# Shaping a helical minibinder for an ArsR-type domain

The target is an HTH arsR-type domain-containing protein from Spirochaetota: MDKSQYDEEKILEYSKKLKVIGHPLRLKLLILIKEKSTCVGDLWQCLHTSQPVISQHLAVLKDAGIVISEVKGNKRIYKVVDTFIDDLIKSFKL

The starting design is an 83-residue minibinder: MVELLVRSFQQLDAAMDNFSRRRKAGEDAAEVTRDVEREIRRISADFAADFDEKAPSMSKEEREEVKDNFLKFANALISPIKQ

The predicted pose of the binder on its target:
């Protein structure tokens, strides 16, 4: 269990996150979710794409542990919960 | 600006994938780490140059902050490799 050279689990974790954010639509989604813009409830309208495409990318973000969803009233909202990604978005002033 | 970041993240991902592939193939850890570290530095320098050209609305101070933050992010990716 002690990996003396490097931590392969951390390398896999970082690589997974990098693959997730290395996509234009997913990075745009993260920015919108973090800003809590007027488009949060209708993300596909803000991004000029379809609801099924947006849902697919949100599922990828959830599966990677980067965002969570919560039901608030009759709407599903998303929050960024991964601190590494949250700090990244803040640091690029997007 | 999103496209520049995405491209740079894809380059970093390729560098990390290359690290994993070479290590699984049995290549020397010190050699692979040195090569990947060099590639990460090159990617960071390319980002910084492209960013300066594409962010005319930012102040010089804000541009320097973003470039520094990219370098910090890139270094954080290689921290498990350097152990």
């Amino acid at each position: 269990m002690d990996k003396s050279q490097y931590d392969e689990e951390k390398i896999l974790e970082y690589s997974k996150k990098l693959k997730v954010i290395g996509h234009p639509l997913r990075l745009k989604l993260l920015i919108l979710i973090k800003e809590k813009s007027t488009c949060v409830g209708d993300l596909w309208q803000c991004l000029h794409t379809s609801q099924p495409v947006i849902s697919q990318h949100l599922a990828v973000l959830k599966d990677a542990g980067i965002v969570i969803s919560e039901v608030k009233g009759n709407k599903r909202i998303y929050k960024v919960v991964d601190t590494f990604i949250d700090d990244l978005i803040k640091s690029f002033k997007l | 600006m999103v496209e520049l970041l995405v491209r740079s993240f894809q380059q970093l991902d390729a560098a990390m994938d290359n690290f994993s592939r070479r290590r699984k193939a049995g290549e020397d850890a010190a050699e692979v780490t040195r090569d990947v570290e060099r590639e990460i530095r090159r990617i960071s320098a390319d980002f910084a140059a492209d960013f300066d050209e594409k962010a005319p609305s930012m102040s010089k101070e804000e541009r320097e902050e973003v470039k520094d933050n990219f370098l910090k992010f890139a270094n954080a990716l290689i921290s498990p490799i350097k152990q």

The site is a largely helical, hydrophobic surface that includes target Ile11, Tyr14, Leu18, Ile21, Leu27, Phe84, Leu88 and Phe92. The binder covers it with helices 1 and 3 and forms salt bridges to target Lys19 and Lys93. All structures and outcomes here are computed predictions, not experimental measurements.

Each mutant is made from, and compared with, the best design so far, called the reference.

## Helix 1 and the surrounding helices

The first mutant is Phe9Trp/Asn69Ala. Binder Phe9, in helix 1, sits among target Leu18, Ile21, Leu88 and Phe92, while Asn69, in helix 3, hydrogen-bonds to the backbone of target Ser91. Next to the reference, this mutant is predicted to bind far worse. The model finds no reliable placement for it. The larger indole may not fit, or the hydrogen bond may be missed, but the paired swaps cannot be judged separately.

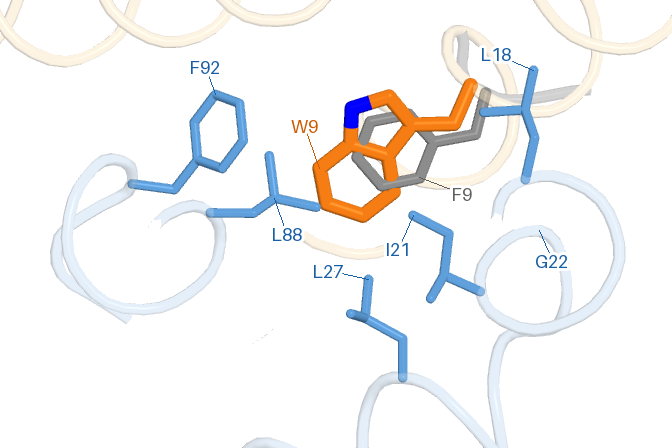
Phe9Trp overlaid on the reference pose, with the old side chain gray, the new one orange, and target residues including Leu18, Ile21, Leu88 and Phe92 blue. In every panel, a dashed line is a polar contact in that particular model; the description keeps to bonds found in a majority of the models.

Ala29Met lengthens a helix 2 side chain that has no lasting contact with the target. With this swap in place, predicted binding is about the same, and the reference stands. The methionine also fails to engage the target, which probably explains the indifference.

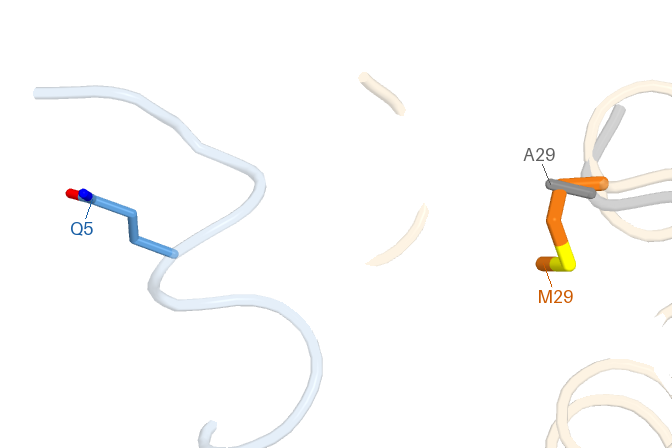
Ala29Met, shown with target Gln5.

Leu5Ile moves the branch point of a helix 1 side chain that rests against target Phe92 and Leu94. It yields a binder expected to grip about as firmly as the reference, and is not kept. Ile5 touches target Leu27 and Leu94, while binder Phe47 reaches target Phe92 and binder Val66 reaches target Lys93. The gains and the loss appear to balance.

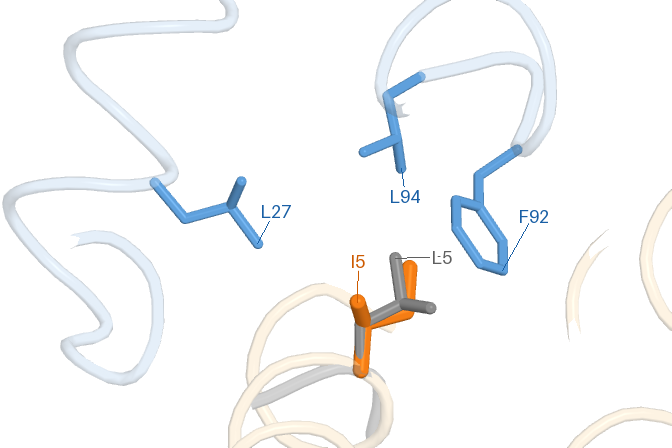
Leu5Ile beside target Leu27, Phe92 and Leu94.

Leu12Arg puts a charge where helix 1 meets target Leu18. By the model's reckoning, the mutant is a far weaker binder than the reference. No trustworthy complex emerges. A likely cause is that arginine must shed water to lie against a leucine that offers it no polar partner.

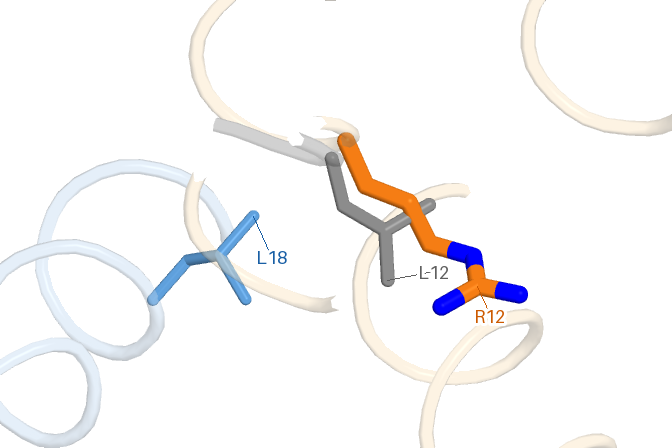
Leu12Arg overlaid on the reference pose, beside target Leu18.

Phe9Met replaces the ring lying among target Leu18, Ile21, Leu88 and Phe92 with a flexible chain. Next to the reference, the mutant is predicted to bind worse. Of those partners Met9 keeps only Ile21, although binder Leu5 picks up target Leu27. Methionine seems unable to fill this hollow as the phenyl ring does.

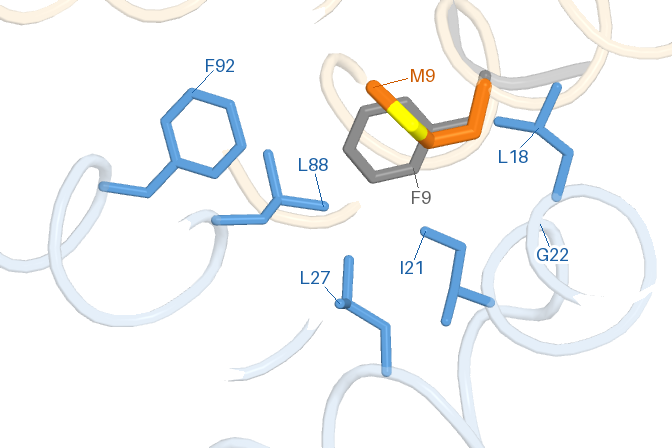
Phe9Met among target Leu18, Ile21, Leu88 and Phe92.

Leu5Glu/Asp13Glu alters two helix 1 positions. Leu5 contacts target Phe92 and Leu94, and Asp13 lies against target Leu18 while pairing with target Lys19. With both swaps in place, the binder is expected to bind far worse. Its position on the target becomes uncertain. A carboxylate in the hydrophobic surroundings of position 5 is a plausible cause, though extra length at position 13 may also contribute.

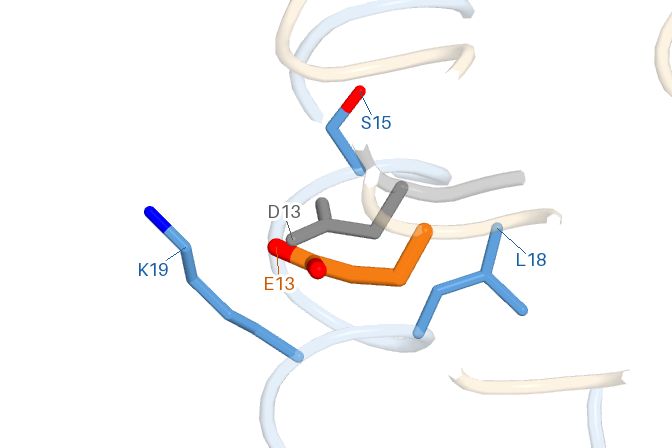
Asp13Glu with target Ser15, Leu18 and Lys19.

Asp13Gly/Ala29Pro removes the side chain that meets target Leu18 and Lys19, and puts proline at the non-contacting helix 2 position. It yields a binder predicted to grip far more firmly, which becomes the reference. The Gly13 backbone hydrogen-bonds to target Ser15, and Pro29 just grazes target Asp2. Binder Met16 now reaches target Ile11 and Tyr14, and binder Phe9 reaches target Leu27. Glycine may let helix 1 settle closer, repaying the lost salt bridge, but a contribution from proline cannot be excluded.

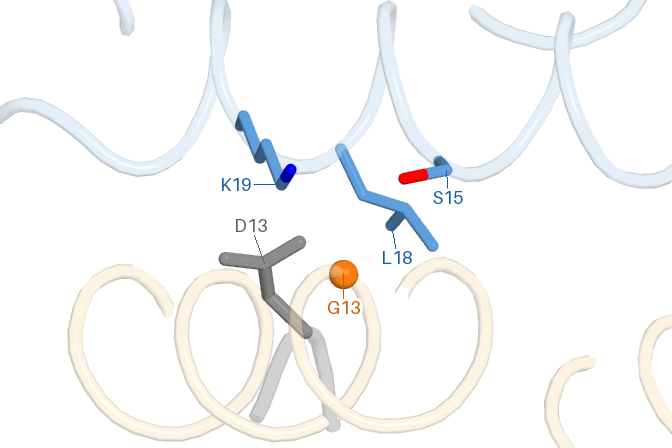
Asp13Gly with target Ser15, Leu18 and Lys19.

## Helix 3 at the hydrophobic center

Phe73Trp enlarges a helix 3 ring that touches target Leu18, Phe84 and Leu88. By the model's reckoning, the mutant is a weaker binder than the reference. Trp73 keeps the same partners, but distant contacts shift. Among other changes, binder Asp17 gains a hydrogen bond to target Ser15, while binder Met16 and Pro80 lose target Tyr14 and Lys10, respectively. The bulkier ring may nudge the whole binder out of place.

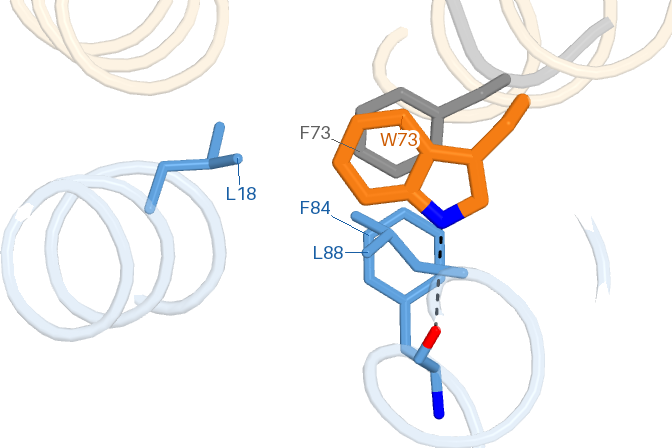
Phe73Trp against target Leu18, Phe84 and Leu88.

Phe73Leu offers the same target patch a smaller side chain. Next to the reference, this mutant is predicted to bind better, and it is carried forward. Leu73 touches target Phe84 and Leu88 but not Leu18, and binder Phe9 loses target Leu88. These losses do not explain the gain, although the tryptophan result also suggests that space here is limited.

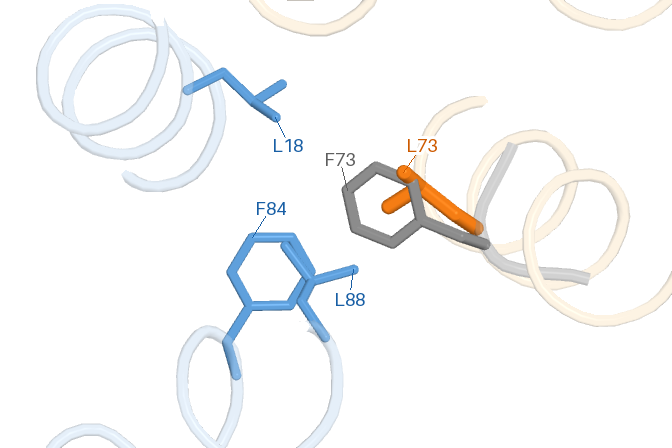
Phe73Leu against target Leu18, Phe84 and Leu88.

## The flanks and periphery

Val6Ile/Phe19Tyr enlarges two helix 1 residues. Val6 nestles against target Gly22, His23, Pro24 and Leu27, and Phe19 against target Tyr6 and Ile11. With these swaps in place, modelled binding is worse. Ile6 retains the valine's partners, but Tyr19 loses target Tyr6, and binder Val2 loses target Lys28. New contacts from binder Phe9 and Leu73 apparently do not compensate. Either added group could disturb a close fit.

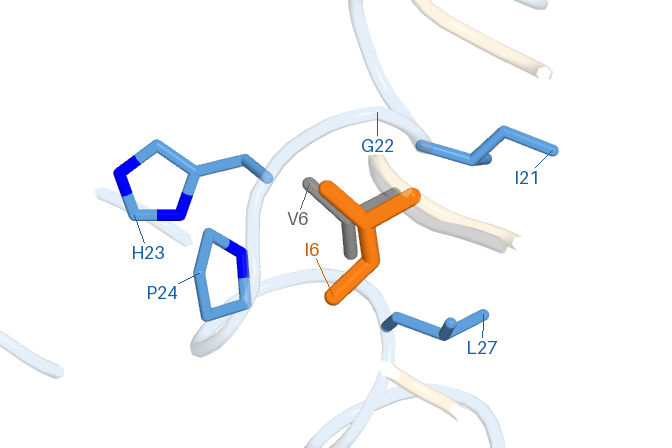
Val6Ile beside target Gly22, His23, Pro24 and Leu27.

Ile81Val/Gln83Met changes the binder's C-terminal end, where Ile81 of helix 3 contacts target Ile11 and the loop residue Gln83 brushes target Ser4 and Gln5. The pair yields a binder computed to grip far less firmly than the reference. Val81 still reaches target Ile11, but Met83 finds no stable partner. Binder Pro80 loses target Ile11 and Tyr14, and binder Met16 also loses that tyrosine. Despite added contacts at the center, this end of the interface seems to loosen, through either swap or both.

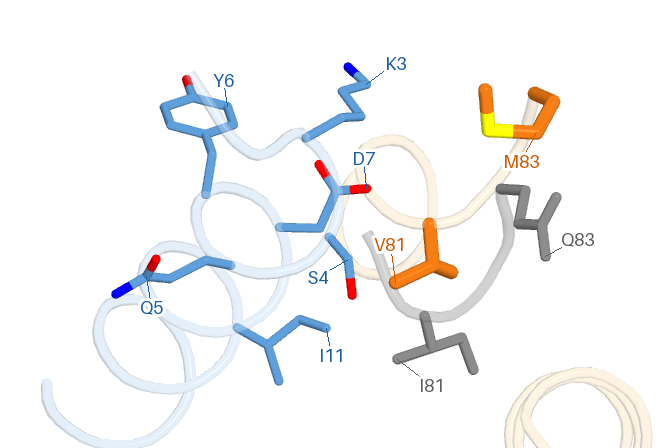
Ile81Val/Gln83Met with target Ser4, Gln5, Tyr6 and Ile11.

Met16Phe/Lys24Arg returns to helix 1, where Met16 lies across target Ile11, Tyr14 and Ser15, and Lys24 only skims target Glu8. By the model's reckoning, the mutant binds more weakly than the reference. Phe16 keeps the methionine's partners, Arg24 holds none, and binder Pro80 loses target Ile11. A rigid ring might crowd the space around that isoleucine, though the arginine's effect is not separated.

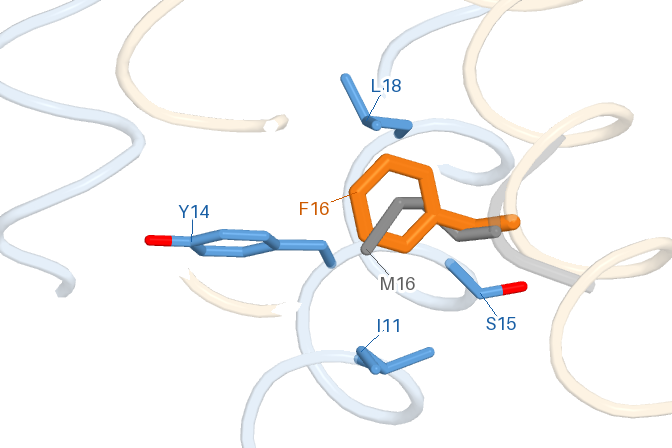
Met16Phe against target Ile11, Tyr14, Ser15 and Leu18.

Arg23Lys/Glu65Arg changes Arg23 of helix 1, which leans on target Tyr6, and reverses the charge of Glu65 in helix 3, which pairs with target Lys93. Next to the reference, the mutant is predicted to bind about equally well, and it is not adopted. Neither new residue holds a contact, while binder Phe9 regains target Leu88. The lost interactions may be worth little, as is common for charged groups exposed to water.

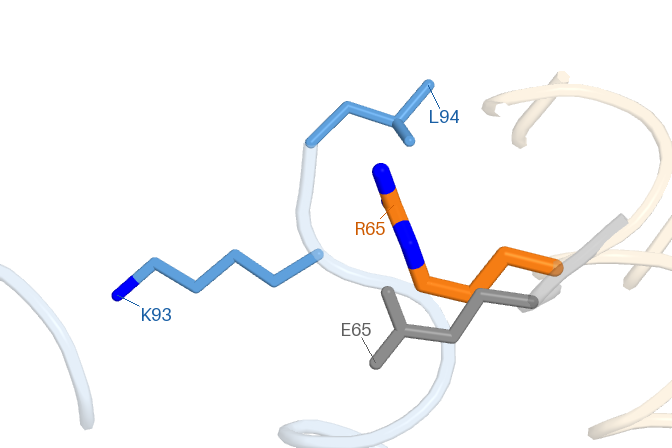
Glu65Arg near target Lys93 and Leu94.

Ser57Gly trims a binder loop residue that has no persistent target contact. With it in place, expected binding is about the same, so the reference is unchanged. Gly57 likewise touches nothing on the target, presumably being too distant, although binder Asp17 loses some packing against target Lys19.

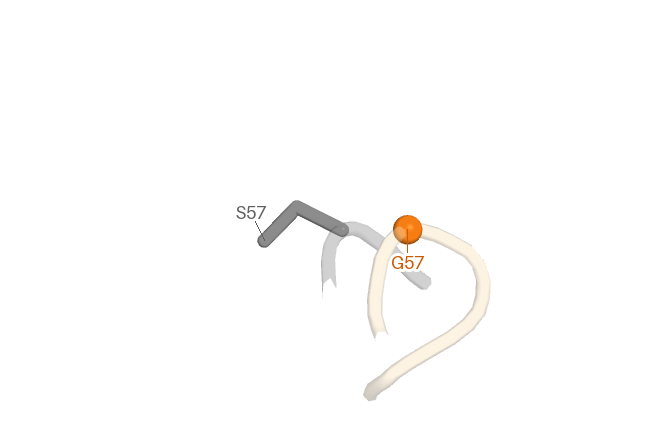
Ser57Gly, with no target residue near enough to draw.

## The middle of helix 1 and the tip of helix 3

Ala14Gly removes a helix 1 methyl group that does not engage the target. It yields a binder predicted to grip about as firmly as the reference, and alanine stays. Gly14 makes no contact either, suggesting that glycine brings no general benefit to this helix.

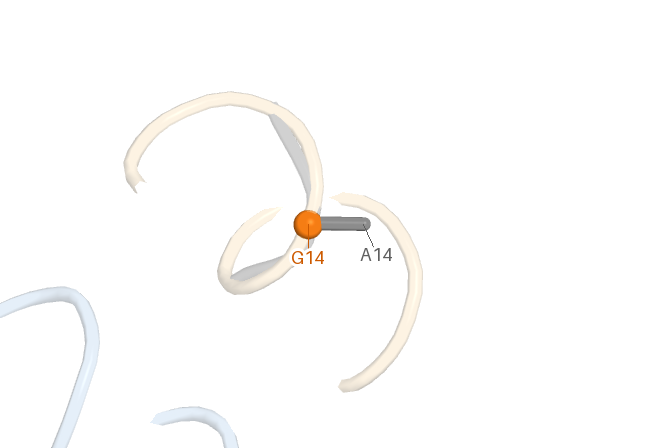
Ala14Gly, with no target residue within drawing range.

Met16Leu/Ile81Met changes two binder residues that share target Ile11, with Met16 also touching target Tyr14 and Ser15. By the model's reckoning, the mutant is a stronger binder, and it becomes the reference. Leu16 keeps the same partners, while Met81 only lightly touches target Gln5, Tyr6 and Ile11. The contacts offer no clear explanation. Leucine may cover the patch with less flexibility to lose, but neither swap is tested alone.

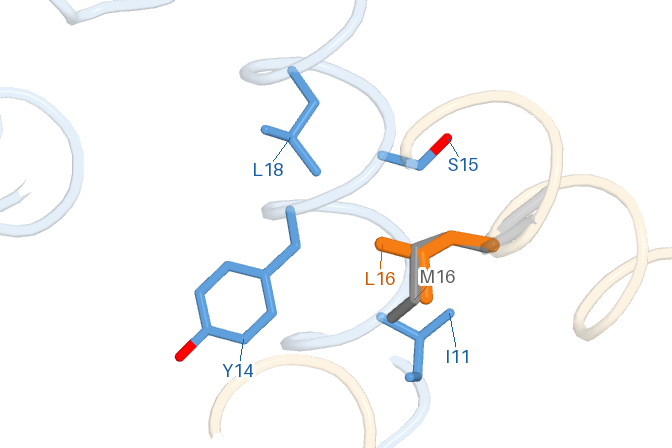
Met16Leu against target Ile11, Tyr14, Ser15 and Leu18.

Gly13Ile adds a branched side chain where the binder backbone hydrogen-bonds to target Ser15. Next to the reference, the mutant is predicted to bind far worse. Ile13 meets target Leu18 and Lys19, but the hydrogen bond disappears. Contacts shift along helix 1: Val2 gains partners, Phe9 trades target Leu27 for Phe92, Gln10 loses packing against target Gly22, and Leu16 loses target Ile11. The side chain probably acts as a wedge, as the original aspartate may have done.

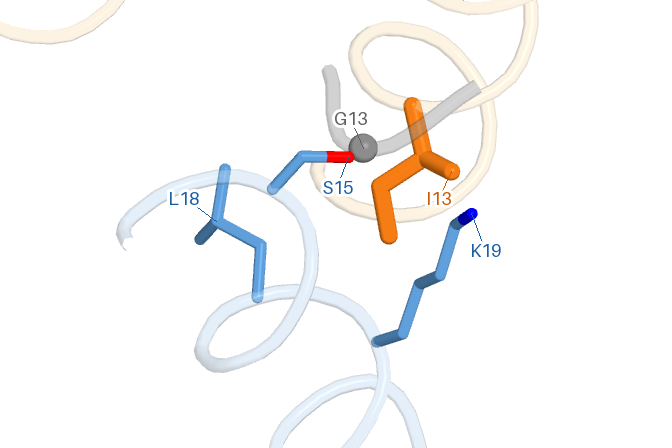
Gly13Ile with target Ser15, Leu18 and Lys19.

## The interface as a whole

The best design carries Asp13Gly/Met16Leu/Ala29Pro/Phe73Leu/Ile81Met. It has a confidently modelled interface and is predicted to bind far better than the starting design.

Its sequence is: MVELLVRSFQQLGAALDNFSRRRKAGEDPAEVTRDVEREIRRISADFAADFDEKAPSMSKEEREEVKDNFLKLANALISPMKQ

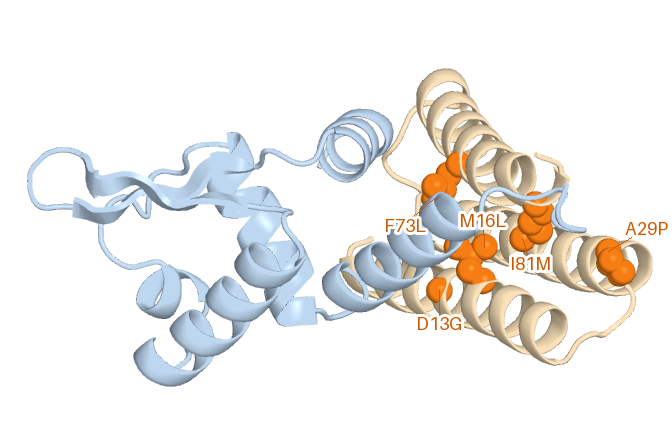
The final complex, with the target pale blue, the binder pale orange, and side chains that differ from the start as orange spheres.

The predictions favor a hydrophobic binder face whose side chains are sized to the target. On helix 1, that means leucine or isoleucine at 5, phenylalanine at 9, leucine at 12, and glycine at 13, where the backbone approaches target Ser15. On helix 3, leucine at 73 suits target Phe84 and Leu88 better than either aromatic residue tried. Support for binder Leu16, Pro29 and Met81, and for retaining Val6, Phe19, Asn69 and Gln83, comes only from paired swaps.

The predictions argue against placing charge on the hydrophobic face, adding bulk at binder positions 13 and 73, and drawing binder Pro80 away from target Ile11 and Tyr14. They tolerate glycine at binder positions 14 and 57 and the loss of the salt bridge to target Lys93, suggesting that close nonpolar fit matters more to this target than charge pairing at the rim.